# Single substitutions in a nanobody directed at a tail assembly chaperone

A helical surface that mixes carboxylates with hydrocarbon sets a binder a twofold chemical problem. Charged groups give up water reluctantly and need polar partners in return, whereas nonpolar patches call for a close steric fit. The site examined here, on the tail assembly chaperone of *Kitasatospora cheerisanensis* KCTC 2395, presented both kinds of surface to a nanobody (VHH). All structures and outcomes were predicted computationally, and none was tested by experiment.

Target sequence, possibly a single domain of the protein: MTNTPVSLAGLMQEAEQTYTGLPIELRAGGTATLLNPVMLDDETREHAVELMAALDAADGTSIGDQVDAVRTALVSVADDQDAVHEEIRDWPVPALLLVLQHYMKAVQLGEASSSSS

Starting nanobody: EVQLVESGGGLVQTGDSLRLSCAASGSDVSDYSMAWFRQAPGKQRELVARVRPDGSTRYADFAKVRFTISRDTAKQTVYLQMSSLRPEDTAVYYCAVLQGLSGYWGQGTQVTVSS

Predicted complex (target, then binder):
């Protein structure tokens, strides 16, 4: 047990371990991360939340439009948006839907409850 | 459980104004952002405007000049004032309470703008 004062730097290190995202392996090499919304800046986070909410309620008739919306939302939460855009642009529909499911699960598991934060 | 009921939609002509209302019941929504989305047939649902509990707002680009979102926290109601309406604004307008990566939705209210 430690009684040391908390610091911003120490808390941010802890936050990175607490509010994990979903890493994606890039075919071009390396990884990029679909970030937990808590780790995004305020403007980016709000934009991503709005895109994800729209996806949750999507009622469009075109599967192509729905898939394009999924790609846009995933890129919006990426730490390296250009790299993720290039990686997922040609992913088949099942992969895009599954990665979205994995992302939603990952950020809910690592997210502090909105009622607790 | 939160219930949202939209009202104020209808058939109007290009250049007209409308005011949409959305009343929340079932739970207190004062601490959550509220938003208006819209969906035209065959298109993806899109944000129109969002208002935070502190009153700060965000608008989609198409809405920034012509639409105003506001809320009355005491009445648990959010409003969308739409002016200078155009045929491309024709859509079902949905009220939402935003919680995390999802939200509670109303049934929608139809806005139709004729030329």
């Amino acid at each position: 047990m430690t009684n040391t004062p908390v610091s911003l730097a120490g808390l941010m290190q802890e936050a990175e371990q607490t509010y994990t995202g979903l890493p994606i392996e890039l075919r071009a090499g390396g990884t990029a991360t679909l970030l937990n919304p808590v780790m995004l800046d305020d403007e980016t986070r709000e934009h991503a939340v709005e895109l994800m909410a729209a996806l949750d309620a999507a009622d469009g008739t075109s599967i192509g439009d729905q898939v394009d919306a999924v790609r846009t939302a995933l890129v919006s939460v990426a730490d390296d948006q250009d790299a993720v855009h290039e990686e997922i642009r040609d992913w088949p529909v099942p992969a895009l839907l599954l990665v979205l499911q994995h992302y939603m699960k990952a950020v809910q598991l690592g997210e502090a409850s909105s009622s607790s934060s | 459980e939160v219930q949202l009921v939209e009202s104020g939609g209808g058939l109007v002509q290009t250049g007209d104004s409308l005011r949409l209302s959305c009343a929340a019941s079932g739970s207190d929504v004062s601490d959550y952002s509220m938003a208006w989305f819209r969906q035209a047939p065959g298109k993806q649902r899109e944000l129109v405007a969002r208002v935070r509990p502190d009153g700060s707002t965000r608008y989609a680009d198409f809405a920034k000049v012509r639409f105003t979102i506001s809320r009355d926290t005491a009445k648990q109601t959010v409003y969308l004032q739409m002016s200078s309406l155009r045929p491309e604004d024709t859509a079902v307008y949905y009220c939402a309470v935003l919680q995390g990566l999802s939200g509670y939705w109303g049934q929608g209210t139809q806005v139709t703008v004729s030329s």

Residues were numbered sequentially along each chain, without an antibody numbering scheme. In the starting model, arginines of the nanobody's second complementarity-determining region (CDR2) faced target Glu46, His47 and Glu50. Leu101 of CDR3 lay against target Pro37, Val49, Met52 and Met104, while framework residues covered target Glu50, Ala53, Ala54 and Ala57. Each variant carried one nanobody substitution and was compared with its parent, the best design up to that point.

## Arg52→Leu

Arg52, in CDR2, lay against target Glu46 and formed a salt bridge with it. Modelled in complex with the target, the Arg52→Leu variant appeared to be a weaker binder and was set aside. No reliable binding arrangement emerged. Leucine both removed a charge and introduced branching, and this variant could not distinguish those effects.

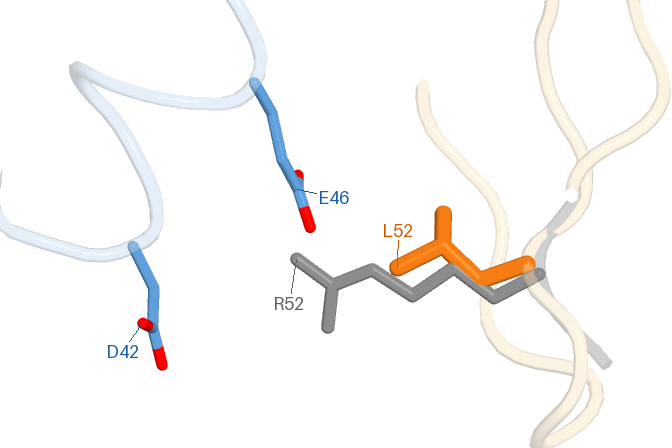
Arg52→Leu overlaid on the parent's pose near target Asp42 and Glu46, with the old side chain gray, the new one orange and target residues blue. Only one of the repeated predictions is pictured each time, with dashes for its possible hydrogen bonds; some don't hold up in repeat predictions, and the text doesn't count them.

## Gly100→Asn

Gly100, in CDR3, only grazed target Val49. With Gly100→Asn, the nanobody was predicted to grip the target less well, and glycine was kept. The variant's placement was uncertain. Glycine allows backbone angles that other residues disfavor, so the loop may have needed that freedom.

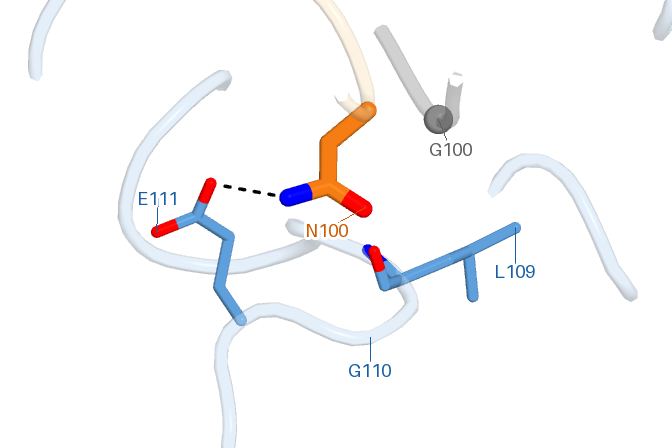
Gly100→Asn with target Leu109, Gly110 and Glu111.

## Arg50→His

Arg50, in CDR2, formed salt bridges with target Glu46 and Glu50. Set against the parent, the Arg50→His variant was computed to bind more weakly and was dropped. It could not be positioned with confidence. Histidine is shorter and mostly uncharged at neutral pH, and was probably a poor partner for these carboxylates.

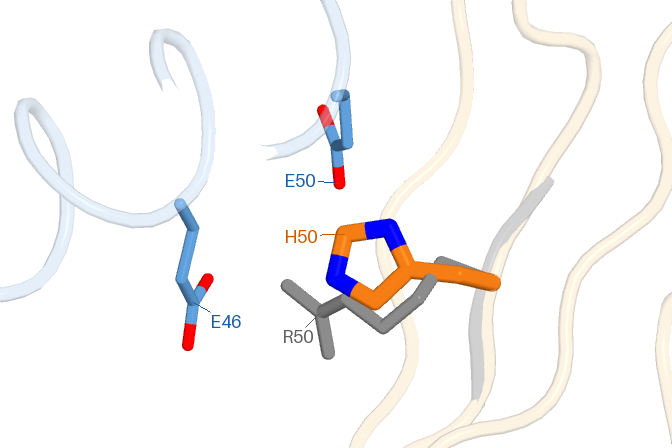
Arg50→His overlaid on the parent's pose, with target Glu46 and Glu50.

## Gly100→Val

Valine was next placed at position 100, where glycine brushed target Val49. The modelled Gly100→Val variant was seemingly a weaker binder, and the parent stood. Its complex was again poorly defined. Since polar and nonpolar replacements had fared alike, limited space or backbone strain seemed a likelier cause than polarity.

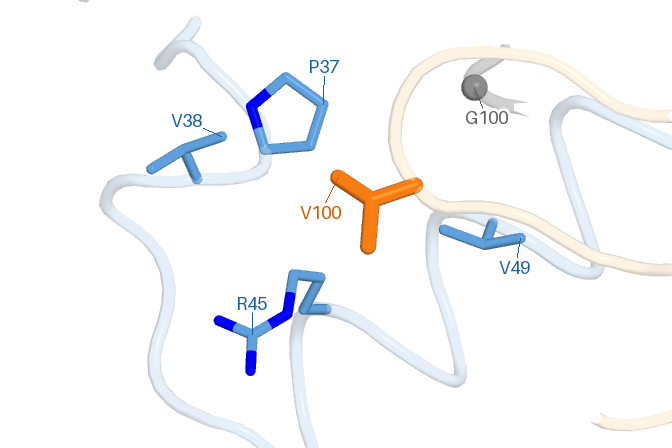
Gly100→Val with target Pro37, Val38, Arg45 and Val49.

## Arg58→Ser

Arg58, in CDR2, rested on target His47, hydrogen-bonded to it and formed a salt bridge with target Glu50. With Arg58→Ser, the predicted hold on the target worsened, so arginine remained. No dependable pose was obtained. Serine presumably lacked the length and positive charge needed to engage the acidic helix.

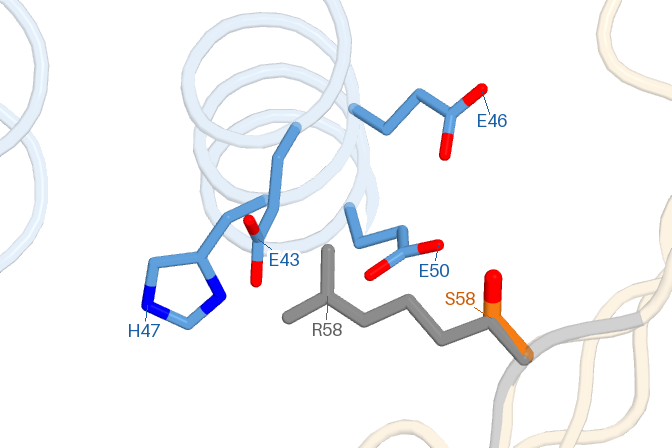
Arg58→Ser overlaid on the parent's pose, with target Glu43, Glu46, His47 and Glu50.

## Gly103→Ala

Gly103, in CDR3, made only marginal contact with target Asp56. Relative to the parent, the Gly103→Ala variant was predicted to bind more tightly, and it became the new parent.

The alanine itself merely skimmed target Ala53. In the nanobody framework, however, the Lys43 backbone gained a hydrogen bond to target Thr61, and Gln44 gained one to the backbone of target Ala54, while in CDR3 Leu101 lost its packing against target Met104. The methyl group may have restrained the loop and shifted how the nanobody sat, making the benefit indirect.

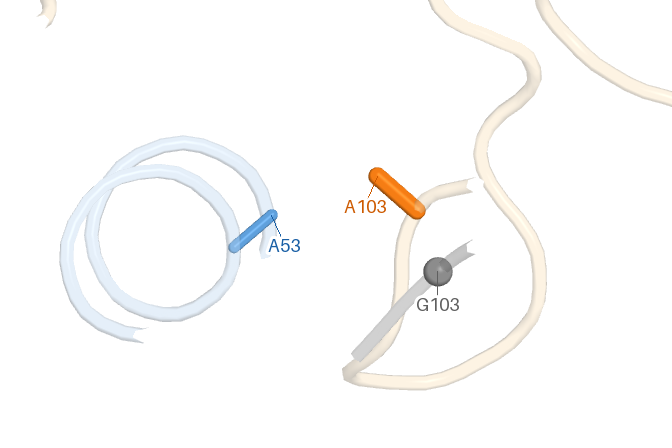
Gly103→Ala with target Ala53.

## Ala103→Ser

The newly introduced Ala103 lay at the edge of contact with target Ala53. In the model, the Ala103→Ser variant appeared to be a weaker binder, and alanine was retained. The complex could not be placed reliably. A hydroxyl beside a nonpolar residue may have lost water without finding a partner, although so light a contact offered little evidence.

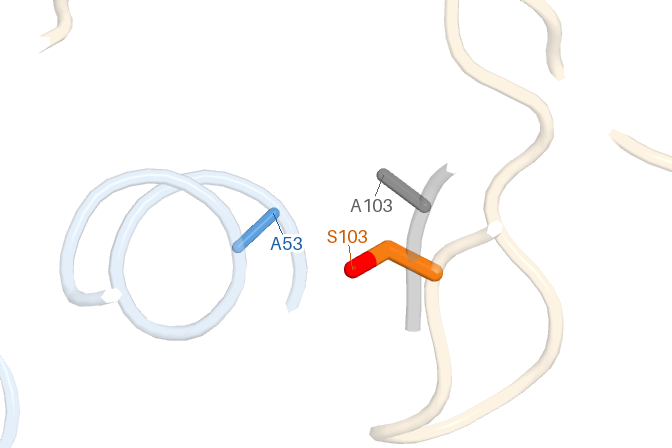
Ala103→Ser with target Ala53.

## Leu101→Tyr

In the parent, Leu101 of CDR3 sat against target Pro37 and Val49. With Leu101→Tyr, the nanobody was predicted to grip the target better, and the substitution was carried forward.

Tyrosine kept those contacts and extended to target Ala48, Met52, Tyr103, Met104 and Leu109. It also hydrogen-bonded to target Tyr103, and its backbone formed a hydrogen bond with that of target Ala53. The larger ring probably filled a hydrophobic pocket that leucine had only partly occupied, outweighing the loss of the contacts between nanobody Arg58 and target His47.

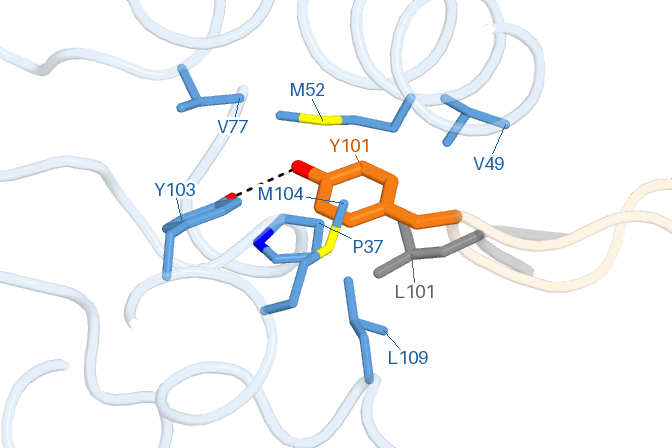
Leu101→Tyr with target Pro37, Val49, Met52, Val77, Tyr103, Met104 and Leu109.

## Tyr101→Val

Tyr101 now spanned the pocket, from target Pro37 and Val49 to Tyr103 and Met104. Compared with the parent, the Tyr101→Val variant was computed to bind far more weakly and was discarded. It yielded no trustworthy pose. Valine is hydrophobic but short, which suggested that greasiness without reach was insufficient here.

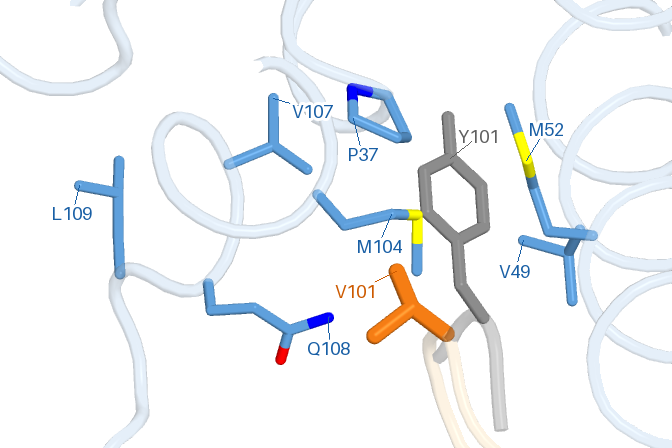
Tyr101→Val with target Pro37, Val49, Met52, Met104, Val107, Gln108 and Leu109.

## Arg52→Met

Arg52 of CDR2 still lay along target Glu46 and paired with its charge. The Arg52→Met variant, modelled with the target, was seemingly a stronger binder and replaced the parent.

Methionine hardly touched target Glu46, but nanobody Arg50 now packed against target Glu50, and Arg58 gained a salt bridge with target Glu43. The salt bridge from position 52 was therefore dispensable in this background. A flexible, neutral chain may have eased crowding and repulsion among the arginines. Leucine's poorer result could have reflected either its branching or the earlier parent in which it was tried.

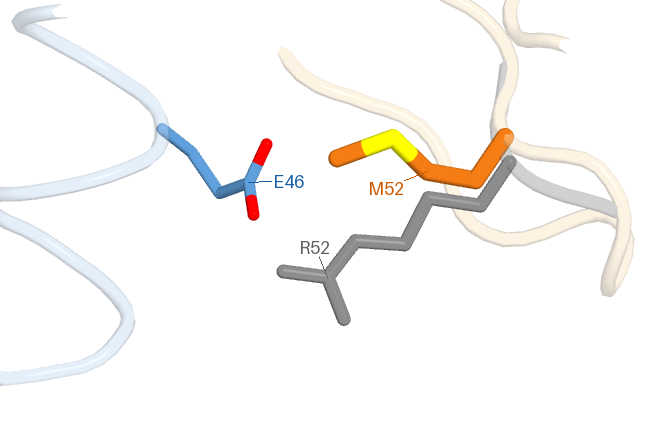
Arg52→Met with target Glu46.

## Arg50→Val

Besides its salt bridges with target Glu46 and Glu50, Arg50 now packed on Glu50 and hydrogen-bonded to the Glu46 backbone. With Arg50→Val, the predicted grip was far worse, and the parent was kept. No well-defined complex resulted. A short hydrocarbon side chain could supply neither countercharge nor hydrogen bonds, and probably left the glutamates poorly compensated.

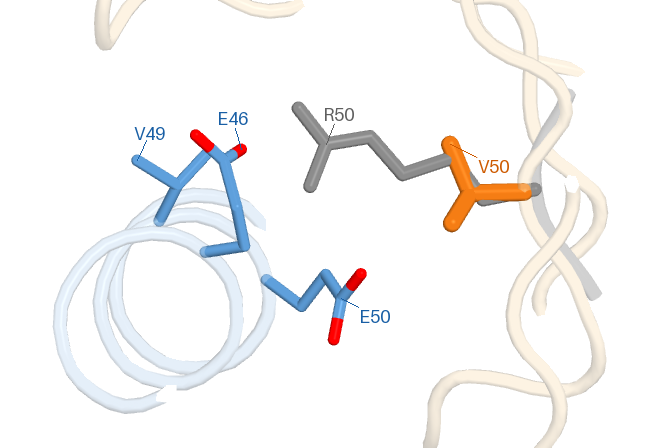
Arg50→Val overlaid on the parent's pose, with target Glu46, Val49 and Glu50.

## Tyr101→Phe

Tyr101 occupied the hydrophobic pocket and hydrogen-bonded to target Tyr103; phenylalanine offered the same ring without the hydroxyl. Against the parent, the Tyr101→Phe variant was expected to bind more weakly, so tyrosine stayed.

Phenylalanine preserved most of the packing and the backbone hydrogen bond with target Ala53. It lost the contact with target Ala48 and the hydrogen bond to target Tyr103, and nanobody Arg50 no longer bonded to the backbone of target Glu46. The ring thus seemed to provide most of the fit, with the hydroxyl helping to secure it.

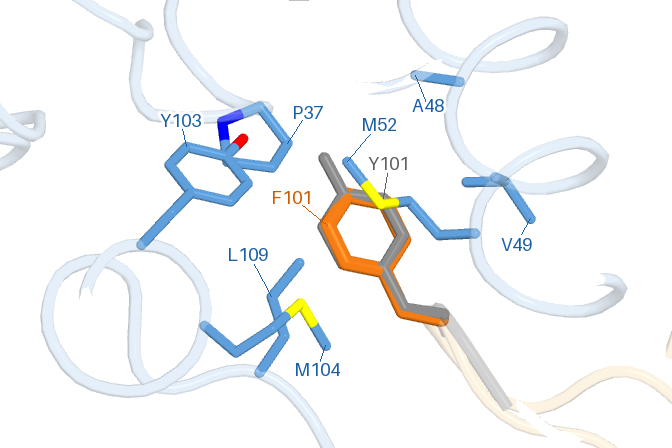
Tyr101→Phe with target Pro37, Ala48, Val49, Met52, Tyr103, Met104 and Leu109.

## Arg58→Asn

Arg58 by now formed salt bridges with target Glu43 and Glu50 and lay against Glu46 and Glu50. As modelled, the Arg58→Asn variant appeared to be a much weaker binder and was not retained. Its position on the target was unresolved. Together with serine, asparagine suggested that a short, neutral polar group could not replace a long cation here.

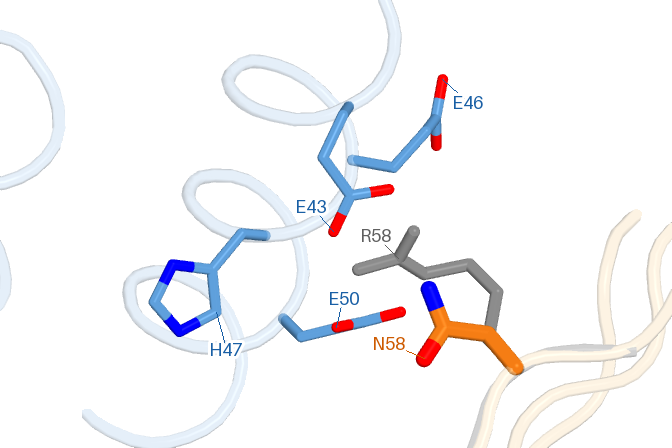
Arg58→Asn overlaid on the parent's pose, with target Glu43, Glu46, His47 and Glu50.

## Gly100→Met

Gly100, adjacent to Tyr101, still made only glancing contact with target Val49. With Gly100→Met, the nanobody was computed to hold the target less well, and glycine remained. Methionine did pack against target Pro37, so the contacts did not explain the decline. A cost in loop conformation may have exceeded the gain.

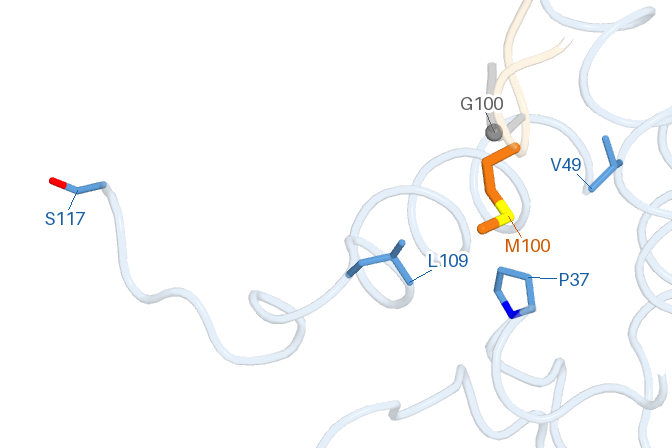
Gly100→Met with target Pro37, Val49, Leu109 and Ser117.

## Gly100→Gln

Glutamine was then substituted for the same glycine beside target Val49. In comparison with the parent, the Gly100→Gln variant was predicted to bind far more weakly and was rejected. Glutamine itself only brushed target Val49, while nanobody Arg58 lost its salt bridge with target Glu43. As with the other replacements, a side chain here may have disturbed the loop and hence the seating of the nanobody.

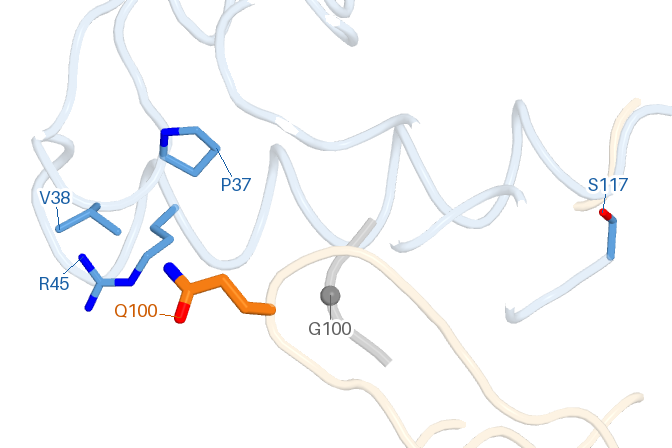
Gly100→Gln with target Pro37, Val38, Arg45 and Ser117.

## Arg50→Ile

Arg50 remained engaged with target Glu46 and Glu50 through charge, hydrogen bonding and packing. The modelled Arg50→Ile variant was seemingly a far weaker binder, leaving the parent in place. No credible pose was found. Isoleucine's additional bulk did no evident good relative to valine, consistent with a need for charge and reach.

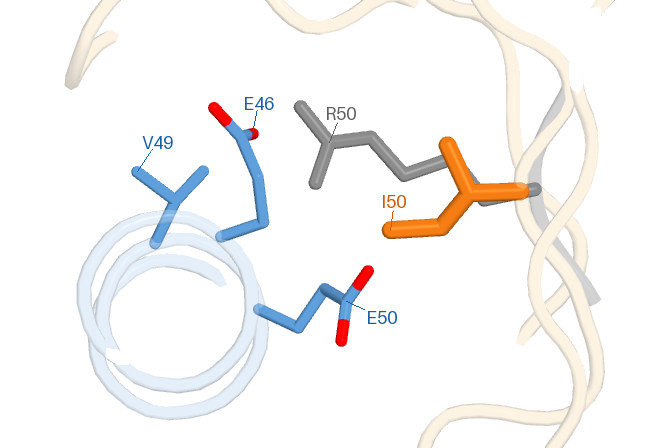
Arg50→Ile overlaid on the parent's pose, with target Glu46, Val49 and Glu50.

## The resulting design and the preferences of the site

The best design combined Arg52→Met/Leu101→Tyr/Gly103→Ala. It was predicted to bind far better than the starting nanobody, and its interface was modelled with confidence.

Final nanobody: EVQLVESGGGLVQTGDSLRLSCAASGSDVSDYSMAWFRQAPGKQRELVARVMPDGSTRYADFAKVRFTISRDTAKQTVYLQMSSLRPEDTAVYYCAVLQGYSAYWGQGTQVTVSS

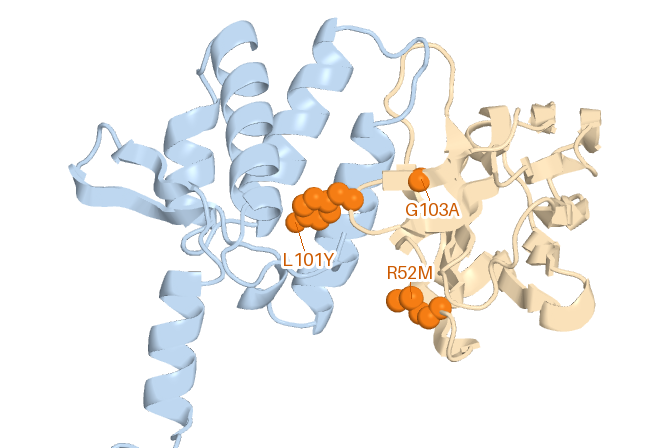
The whole final complex, with the target pale blue, the nanobody pale orange and the side chains that differ from the start as orange spheres.

The unaltered framework supplied a broad share of the modelled interface. Nanobody Gln39, Gly42 and Lys43 hydrogen-bonded to the target loop at Thr61 and Ser62, Lys43 also paired with target Asp65, and Gln44 bonded to the backbone of target Ala54. Nanobody Phe37, Arg45, Leu47 and Trp105 covered target Glu50, Ala54 and Ala57. These positions were never varied, so their preferences remained unknown.

Among the positions tested, the predictions favored long, positively charged side chains at nanobody positions 50 and 58, facing target Glu43, Glu46 and Glu50. At position 101 they favored tyrosine, whose ring filled the pocket lined by target Pro37, Ala48, Val49, Met52 and Met104 and whose hydroxyl could bond to target Tyr103. Around these anchors, they preferred flexible, neutral methionine at 52, glycine at 100 and small, nonpolar alanine at 103. They argued against shorter or neutral replacements for Arg50 and Arg58, a smaller or hydroxyl-free residue at 101, leucine at 52, serine at 103 and every side chain tried at 100.